The starting design was a helical minibinder of 81 residues, modelled with its third helix lying against a mostly helical patch of holo-[acyl-carrier-protein] synthase from Bacillota. Every structure and every verdict on binding here came from prediction, not measurement.

Target sequence: MIEGIGLDIIELRRIDRLRKKQTRFAERILTERELEIFNDLSDRRQTEFLAGRFAVKEAFSKAKGTGIGKDLSFTDIEVLRAETGQPTITLPLDYQSSSFVSISHSEDYAVAQVVLMKKIEN

Starting binder: MTEEENVEELAKKYQKKVNKMLKKADDYTEKEAKEKLLDIKDELAKEMKANKDKYGGGENLVFIEAHLYDKYEMIIAEIRQ

Backbone model:
Amino acid sequence: MIEGIGLDIIELRRIDRLRKKQTRFAERILTERELEIFNDLSDRRQTEFLAGRFAVKEAFSKAKGTGIGKDLSFTDIEVLRAETGQPTITLPLDYQSSSFVSISHSEDYAVAQVVLMKKIEN
Amino acid sequence: MTEEENVEELAKKYQKKVNKMLKKADDYTEKEAKEKLLDIKDELAKEMKANKDKYGGGENLVFIEAHLYDKYEMIIAEIRQ
């Protein structure tokens, strides 16, 4: 059963400007494992990666219906690629096998969609 | 005022709150400082959420919070001396 659906769009230029104005900006959005990937990318791809992850995490918070707040920060959400190349939520653990993520981008925008499913207990 | 000017003023407001903590670092344990920072972050998030038209989206919240954490690290360093 679907718990919620969220969508977000963000301009790459906006993310690029913010991360360059505050060097710790990326650290407030990305988990340690995401930062490891981010740090190995070229400058242009760093902005694309960060914007995509920001968009997914915003979409996740909208799907939850709670938004980012005291019980859910950007760094509490982790998105890593599966062996298939598909982006997957790896944190929070409750959604690791009960969510679907799609990320797309153009030269100017990142767009993310998140579908959350209720975890089925057997 | 523009969204950017509003966000800049909001950042200054919350940085003042954390700067007051830094001036009184000797009055806190690390646990107390963490709890106070979390209270300040919660206040910021609530103010931004209530005034989205003025302060914009979550990327601006992240921007302000990054500066608050910079100050928090200074407070922790001072306590540990």

On helix 3, binder E59, V62 and F63 covered a largely hydrophobic surface that included target L18, F25, I29, F54 and F74. Further along, binder A66, H67, Y69, D70 and E73 faced the polar side chains of target Q22, R24 and R28. From helix 1, binder E3 and E4 formed salt bridges with target R14 and R17, respectively. Each round began from the best design so far, the template.

Round 1 made the replacement H67T in helix 3, which was predicted to bind better and became the template. The histidine had rested against Q22 in a target loop, whereas threonine only grazed it. That thinner contact did not explain the gain.

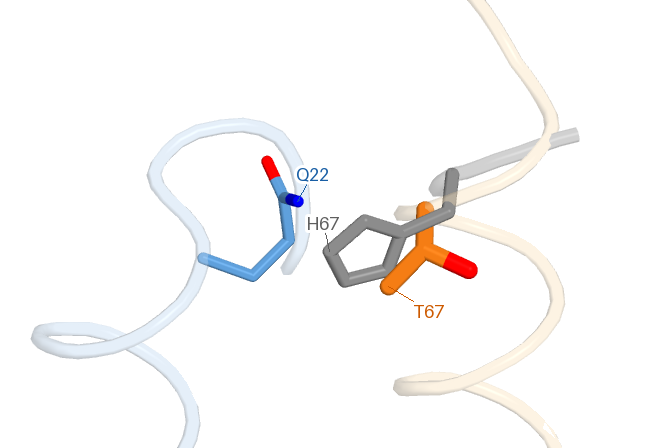
H67T beside target Q22, with the old side chain in gray, the new one in orange and target residues in blue. Each close-up shows one of several predicted models, with close polar atoms joined by dashes; a bond that most other predictions lack is treated as absent in the text.

In round 2, F63Y was favored by the calculation and carried forward. Tyrosine lay against target L18, K21, Q22 and F25, as phenylalanine had. Elsewhere, binder E4 regained its salt bridge to target R17 and binder T67 settled against target Q22, while binder E59 lost its packing against target R14. A ring with a hydroxyl may suit a site where hydrophobic and polar side chains meet.

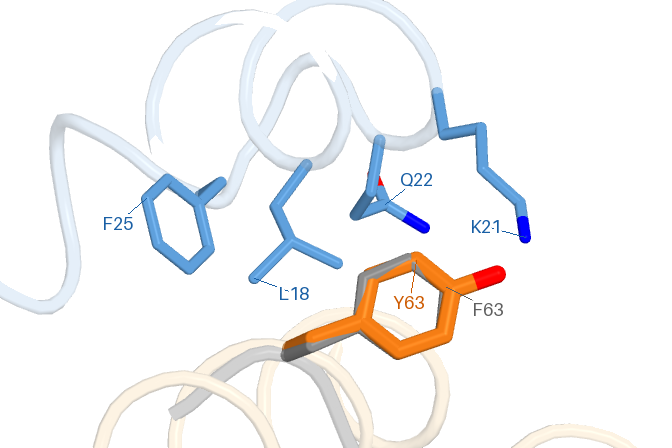
F63Y among target L18, K21, Q22 and F25.

Round 3 tried E3R in helix 1, which was predicted to bind worse and was set aside. The salt bridge to target R14 gave way to two positive charges close together, making repulsion the likely cost.

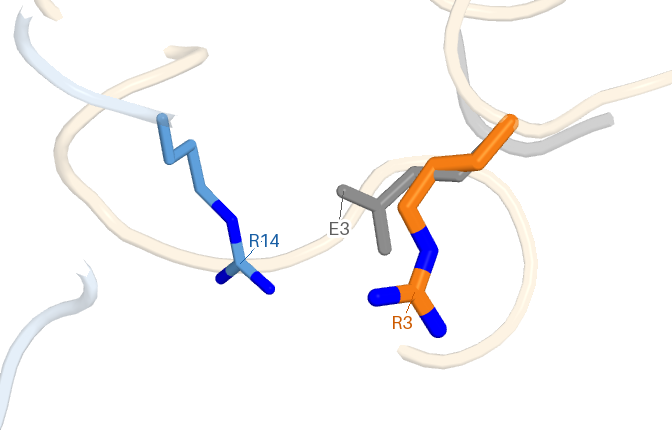
E3R next to target R14.

D70W, in round 4, was strongly disfavored by the calculation. The aspartate had made a hydrogen bond to target Q22 and a salt bridge to target R24. The variant could not be placed reliably, so its contacts were unknown, but a bulky, uncharged indole seemed a poor match for those partners.

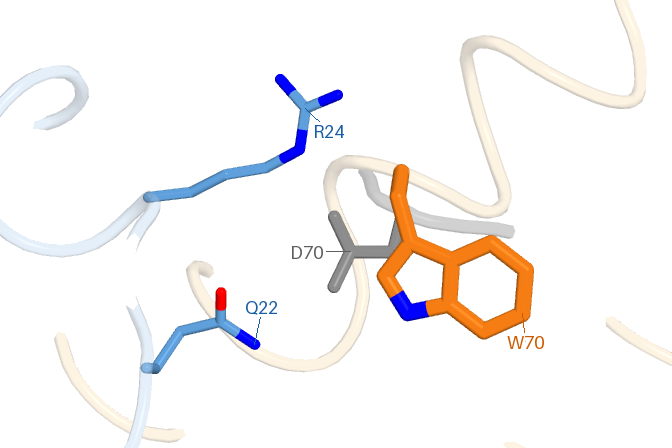
D70W laid onto the template's pose, with target Q22 and R24.

Round 5 combined T67H and D70E, and the pair was predicted to be beneficial, giving a new template. The restored histidine leaned on target Q22 and added a hydrogen bond to it. Binder E70 also hydrogen-bonded to that glutamine, but lacked the aspartate's salt bridge to target R24. Binder Y69 lost a hydrogen bond to target R28, and binder E73 came near the like charge of target E27. Engaging the glutamine from both positions may have outweighed these costs, though neither replacement could be credited alone.

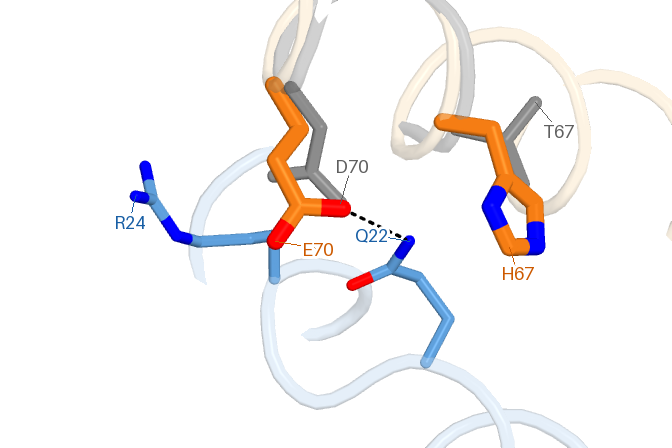
T67H and D70E with target Q22 and R24.

In round 6, A66G was predicted to be deleterious and was not kept. Alanine had nestled against target Q22 and R24, while glycine only brushed target Q22 and R28. Binder H67 and E70 both lost their hydrogen bonds to the glutamine, although binder Y63 gained one involving the backbone. The methyl group probably helped seat this stretch, and glycine also tends to destabilize helices.

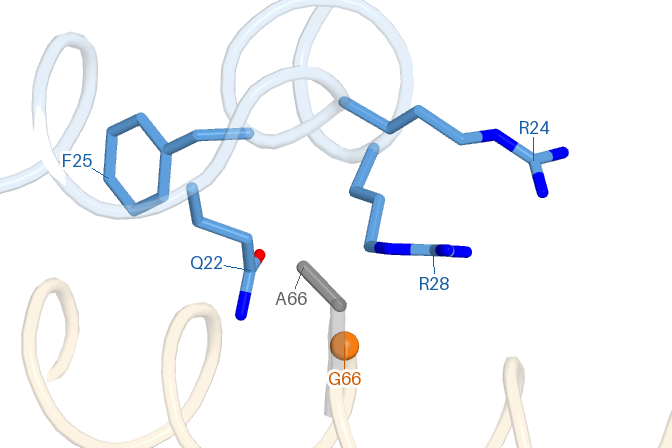
A66G with target Q22, R24, F25 and R28.

Round 7 introduced G58S, which was predicted to be neutral, so the template kept its glycine. That glycine had scarcely reached target F54 and E58, and serine made a hydrogen bond to the latter. The bond may only have repaid the cost of taking both polar groups out of water.

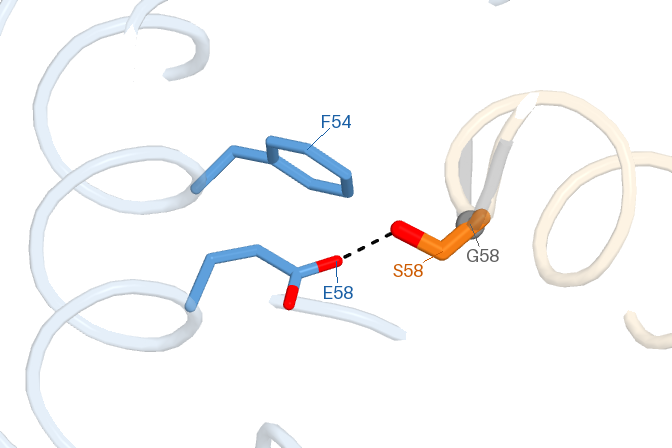
Binder G58S near target F54 and E58.

Round 8 paired E8F with E59G, and the variant was predicted to bind far worse. In the template, binder E8 formed a salt bridge with target K21, while binder E59 lay across target I10, L18 and F54 and paired with target R14. No dependable complex emerged. Both charges had been removed together, so the damage could not be apportioned.

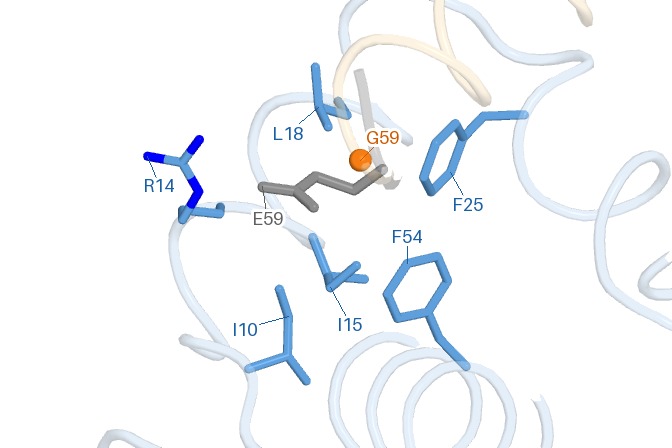
E59G superimposed on the template's pose, with target I10, R14, L18 and F54.

V62K, in round 9, was predicted to be strongly deleterious. Valine had fitted among target F25, R28, I29 and F74, and the lysine variant had no trustworthy placement. A long, positive side chain was presumably hard to bury in a hydrophobic hollow bordered by an arginine.

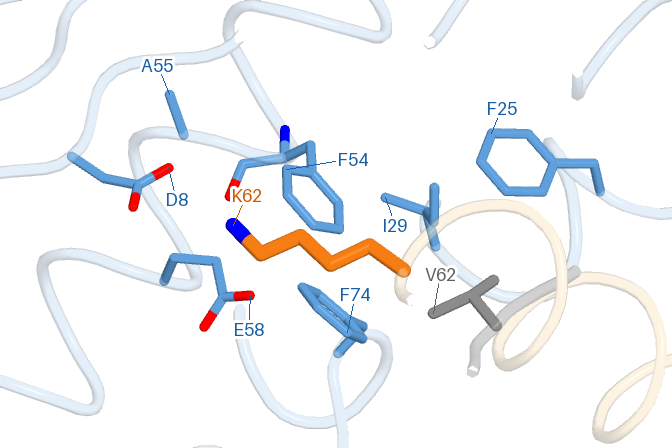
V62K laid onto the template's pose, with target residues including F25, I29, F54 and F74.

Round 10 brought E8D and E70V, which together were heavily disfavored by the calculation. The glutamates had supplied a salt bridge to target K21 and a hydrogen bond to target Q22, respectively. Aspartate has less reach and valine's side chain cannot hydrogen-bond, so either might have mattered, but the model was too uncertain to say.

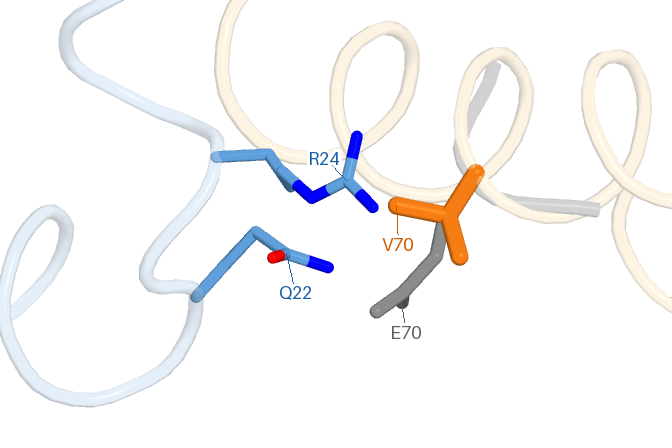
E70V overlaid on the template's pose, beside target Q22 and R24.

In round 11, Y69Q was predicted to bind worse and was dropped. The tyrosine had lain against target R28, which glutamine hardly reached. Binder E65 gained a salt bridge to that arginine, binder A66 moved against it, and binder E70 met target R24. These additions apparently did not make up for the broad face of the ring.

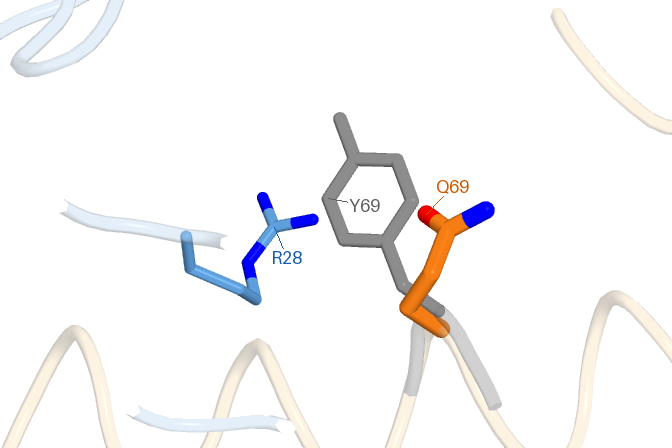
Y69Q beside target R28.

Round 12 tested E59N, which was predicted to be severely deleterious. Asparagine lacks the charge that had paired with target R14 and shortens the chain that had covered target I10, L18 and F54. With the binding mode unresolved, those explanations could not be separated, but changing this position alone was enough for a large predicted loss.

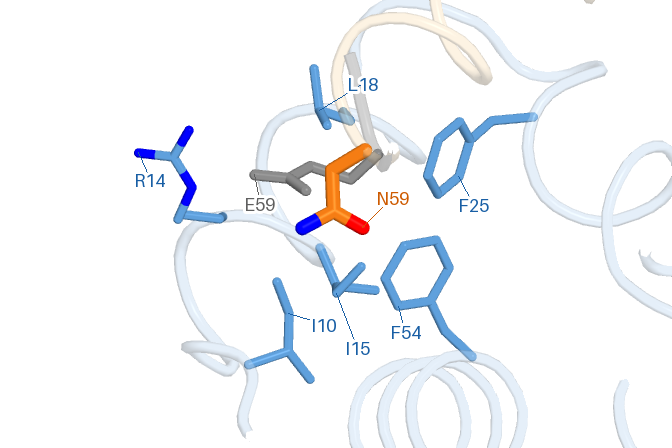
E59N set onto the template's pose, near target I10, R14, L18 and F54.

Y63W and A66E came together in round 13 and were predicted to bind far worse. The tyrosine had sat among target L18, K21, Q22 and F25, and the alanine against target Q22 and R24. No convincing arrangement was found for the variant. Enlarging side chains on successive helical turns may have crowded the interface, though either could have been responsible.

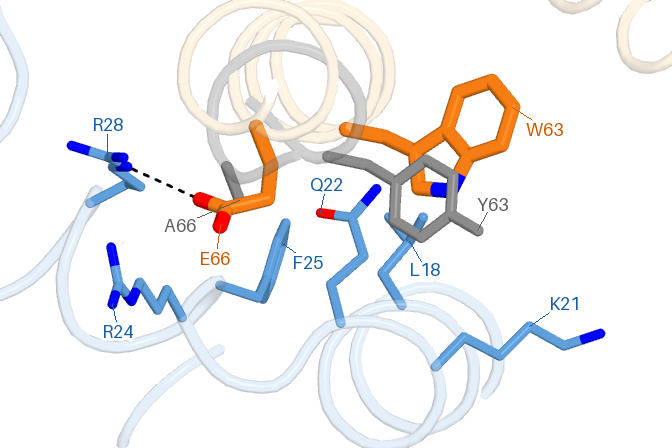
Y63W and A66E with target L18, K21, Q22, R24, F25 and R28.

Round 14 joined V62L to E70R, a pair strongly disfavored by the calculation. The new contacts could not be read with confidence. Leucine might have been too large for the valine's place among target F25, R28, I29 and F74. Equally, arginine exchanged an acidic partner of target Q22 for a positive charge near target R24, so the result did not rule out leucine by itself.

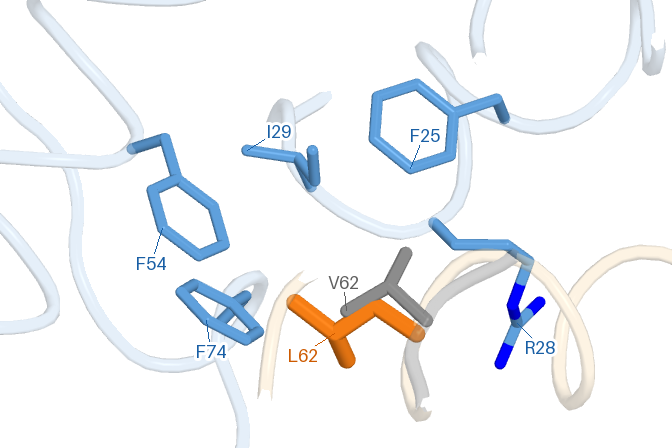
V62L laid onto the template's pose, among target F25, R28, I29, F54 and F74.

In round 15, Y63E was predicted to bind much worse. The aromatic ring had covered target L18 and F25 as well as K21 and Q22, and without it the binder found no reliable seat. Although glutamate could in principle pair with the lysine, this site seemed to depend more on nonpolar coverage.

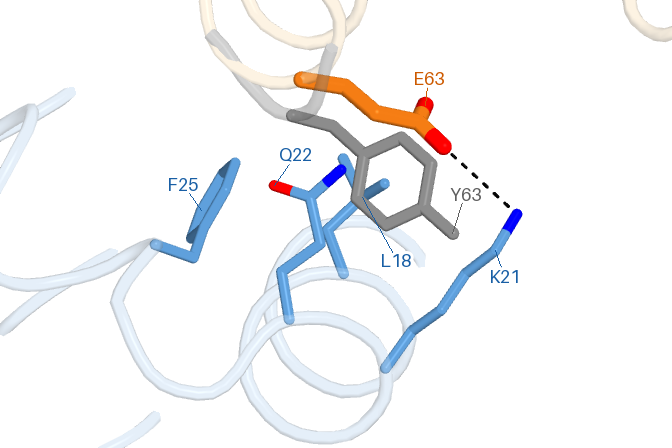
Y63E with target L18, K21, Q22 and F25.

Round 16 made the replacement Y69E, which was disfavored by the calculation. Glutamate kept contact with target R28 and added a salt bridge to it, while binder E59 and E70 gained packing against target R14 and R24, respectively. Taken with Y69Q, this suggested that the arginine was better served by an aromatic surface than by a flexible polar partner, even one of opposite charge.

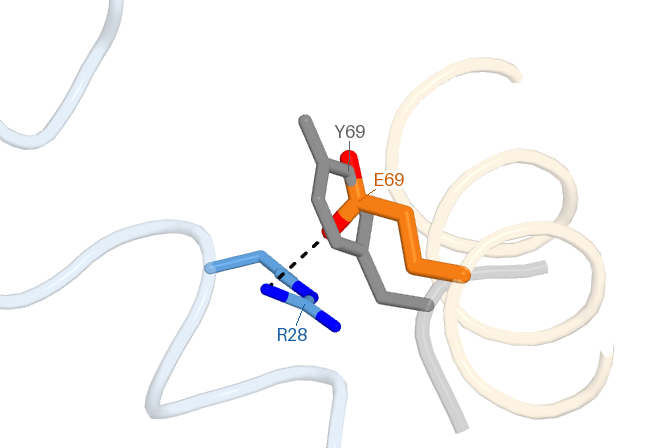
Y69E next to target R28.

Round 17 combined V62K with H67L and was predicted to be highly deleterious. It removed both the valine from its hydrophobic hollow and the histidine that hydrogen-bonded to target Q22, leaving the docking uncertain. Since V62K alone had already carried a large penalty, little could be inferred about the leucine.

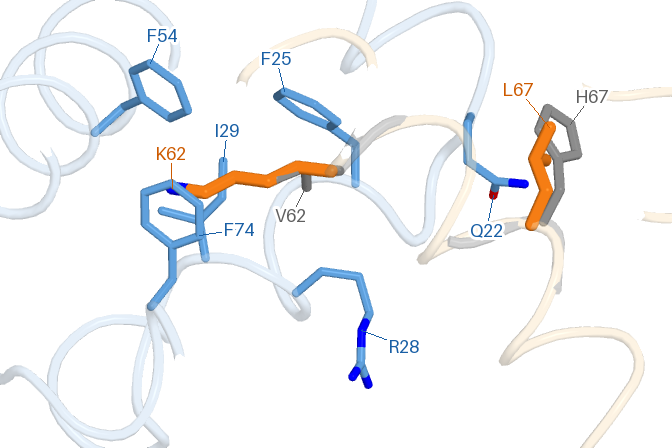
V62K and H67L overlaid on the template's pose, with target Q22, F25, R28, I29, F54 and F74.

E59R, in round 18, was predicted to bind far worse. The glutamate's salt bridge to target R14 was no longer possible, and no credible complex was obtained. Arginine probably added repulsion and bulk beside target I10, L18 and F54. Like the asparagine and glycine variants, it pointed to a need for glutamate's charge and reach.

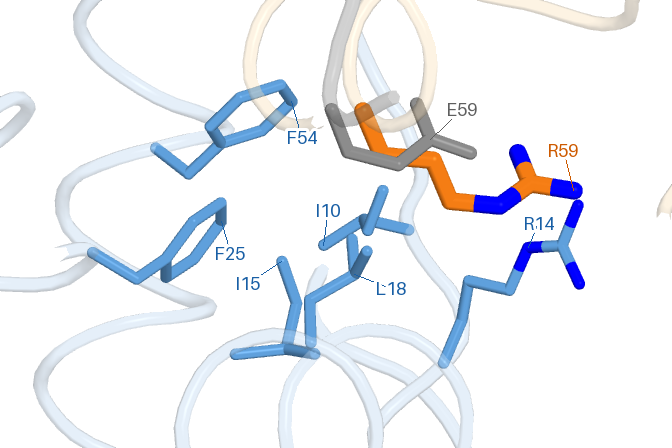
E59R among target I10, R14, I15, L18, F25 and F54.

Round 19 introduced G58K and N60W, which were sharply disfavored by the calculation. Binder G58 had only skimmed target F54 and E58, and binder N60 had made similarly faint contact with target R14 and L18. The variant's position was ill defined. Light contact need not mean spare room, and one or both large side chains may have obstructed the helix's approach.

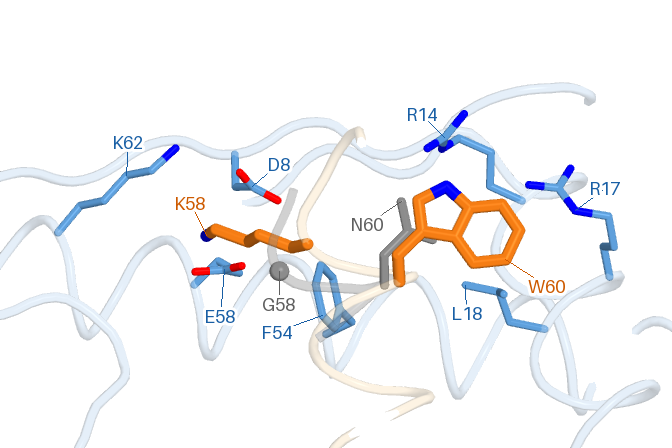
G58K and N60W set onto the template's pose, with target residues including R14, L18, F54 and E58.

The best design overall was the template from round 5, which was predicted to bind far better than the start and had a confidently modelled interface. It carried F63Y and D70E, with binder position 67 back at histidine.

Final binder: MTEEENVEELAKKYQKKVNKMLKKADDYTEKEAKEKLLDIKDELAKEMKANKDKYGGGENLVYIEAHLYEKYEMIIAEIRQ

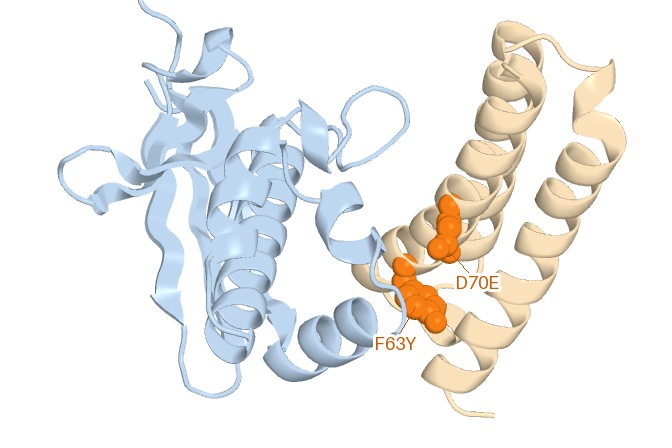
The whole final complex, with the target in pale blue, the binder in pale orange and the side chains that differ from the start as orange spheres.

Against this target, the predictions favored an interface carried by binder helix 3. Its core was a glutamate at 59 to cross hydrophobic surface and pair with target R14, a compact nonpolar valine at 62 beside target F25, I29 and F74, and an aromatic ring at 63, preferably tyrosine, over target L18 and F25. Alanine was preferred to glycine at binder position 66, and tyrosine at 69 was the best partner tried for target R28. Around target Q22, binder H67 with E70 was the favored combination, although threonine had outranked histidine in the starting background. Acidic residues on binder helix 1 complemented target R14, R17 and K21.

The predictions argued against positive charge at binder positions 3, 59 and 62, against trading the rings at 63 or 69 for flexible polar side chains, and against tryptophan at 70. Added bulk at 58, 60, 62, 63 and 66 was suspect, but that evidence came mainly from paired replacements. An extra hydrogen bond or salt bridge did not by itself ensure better predicted binding, particularly when it came at the expense of an aromatic contact.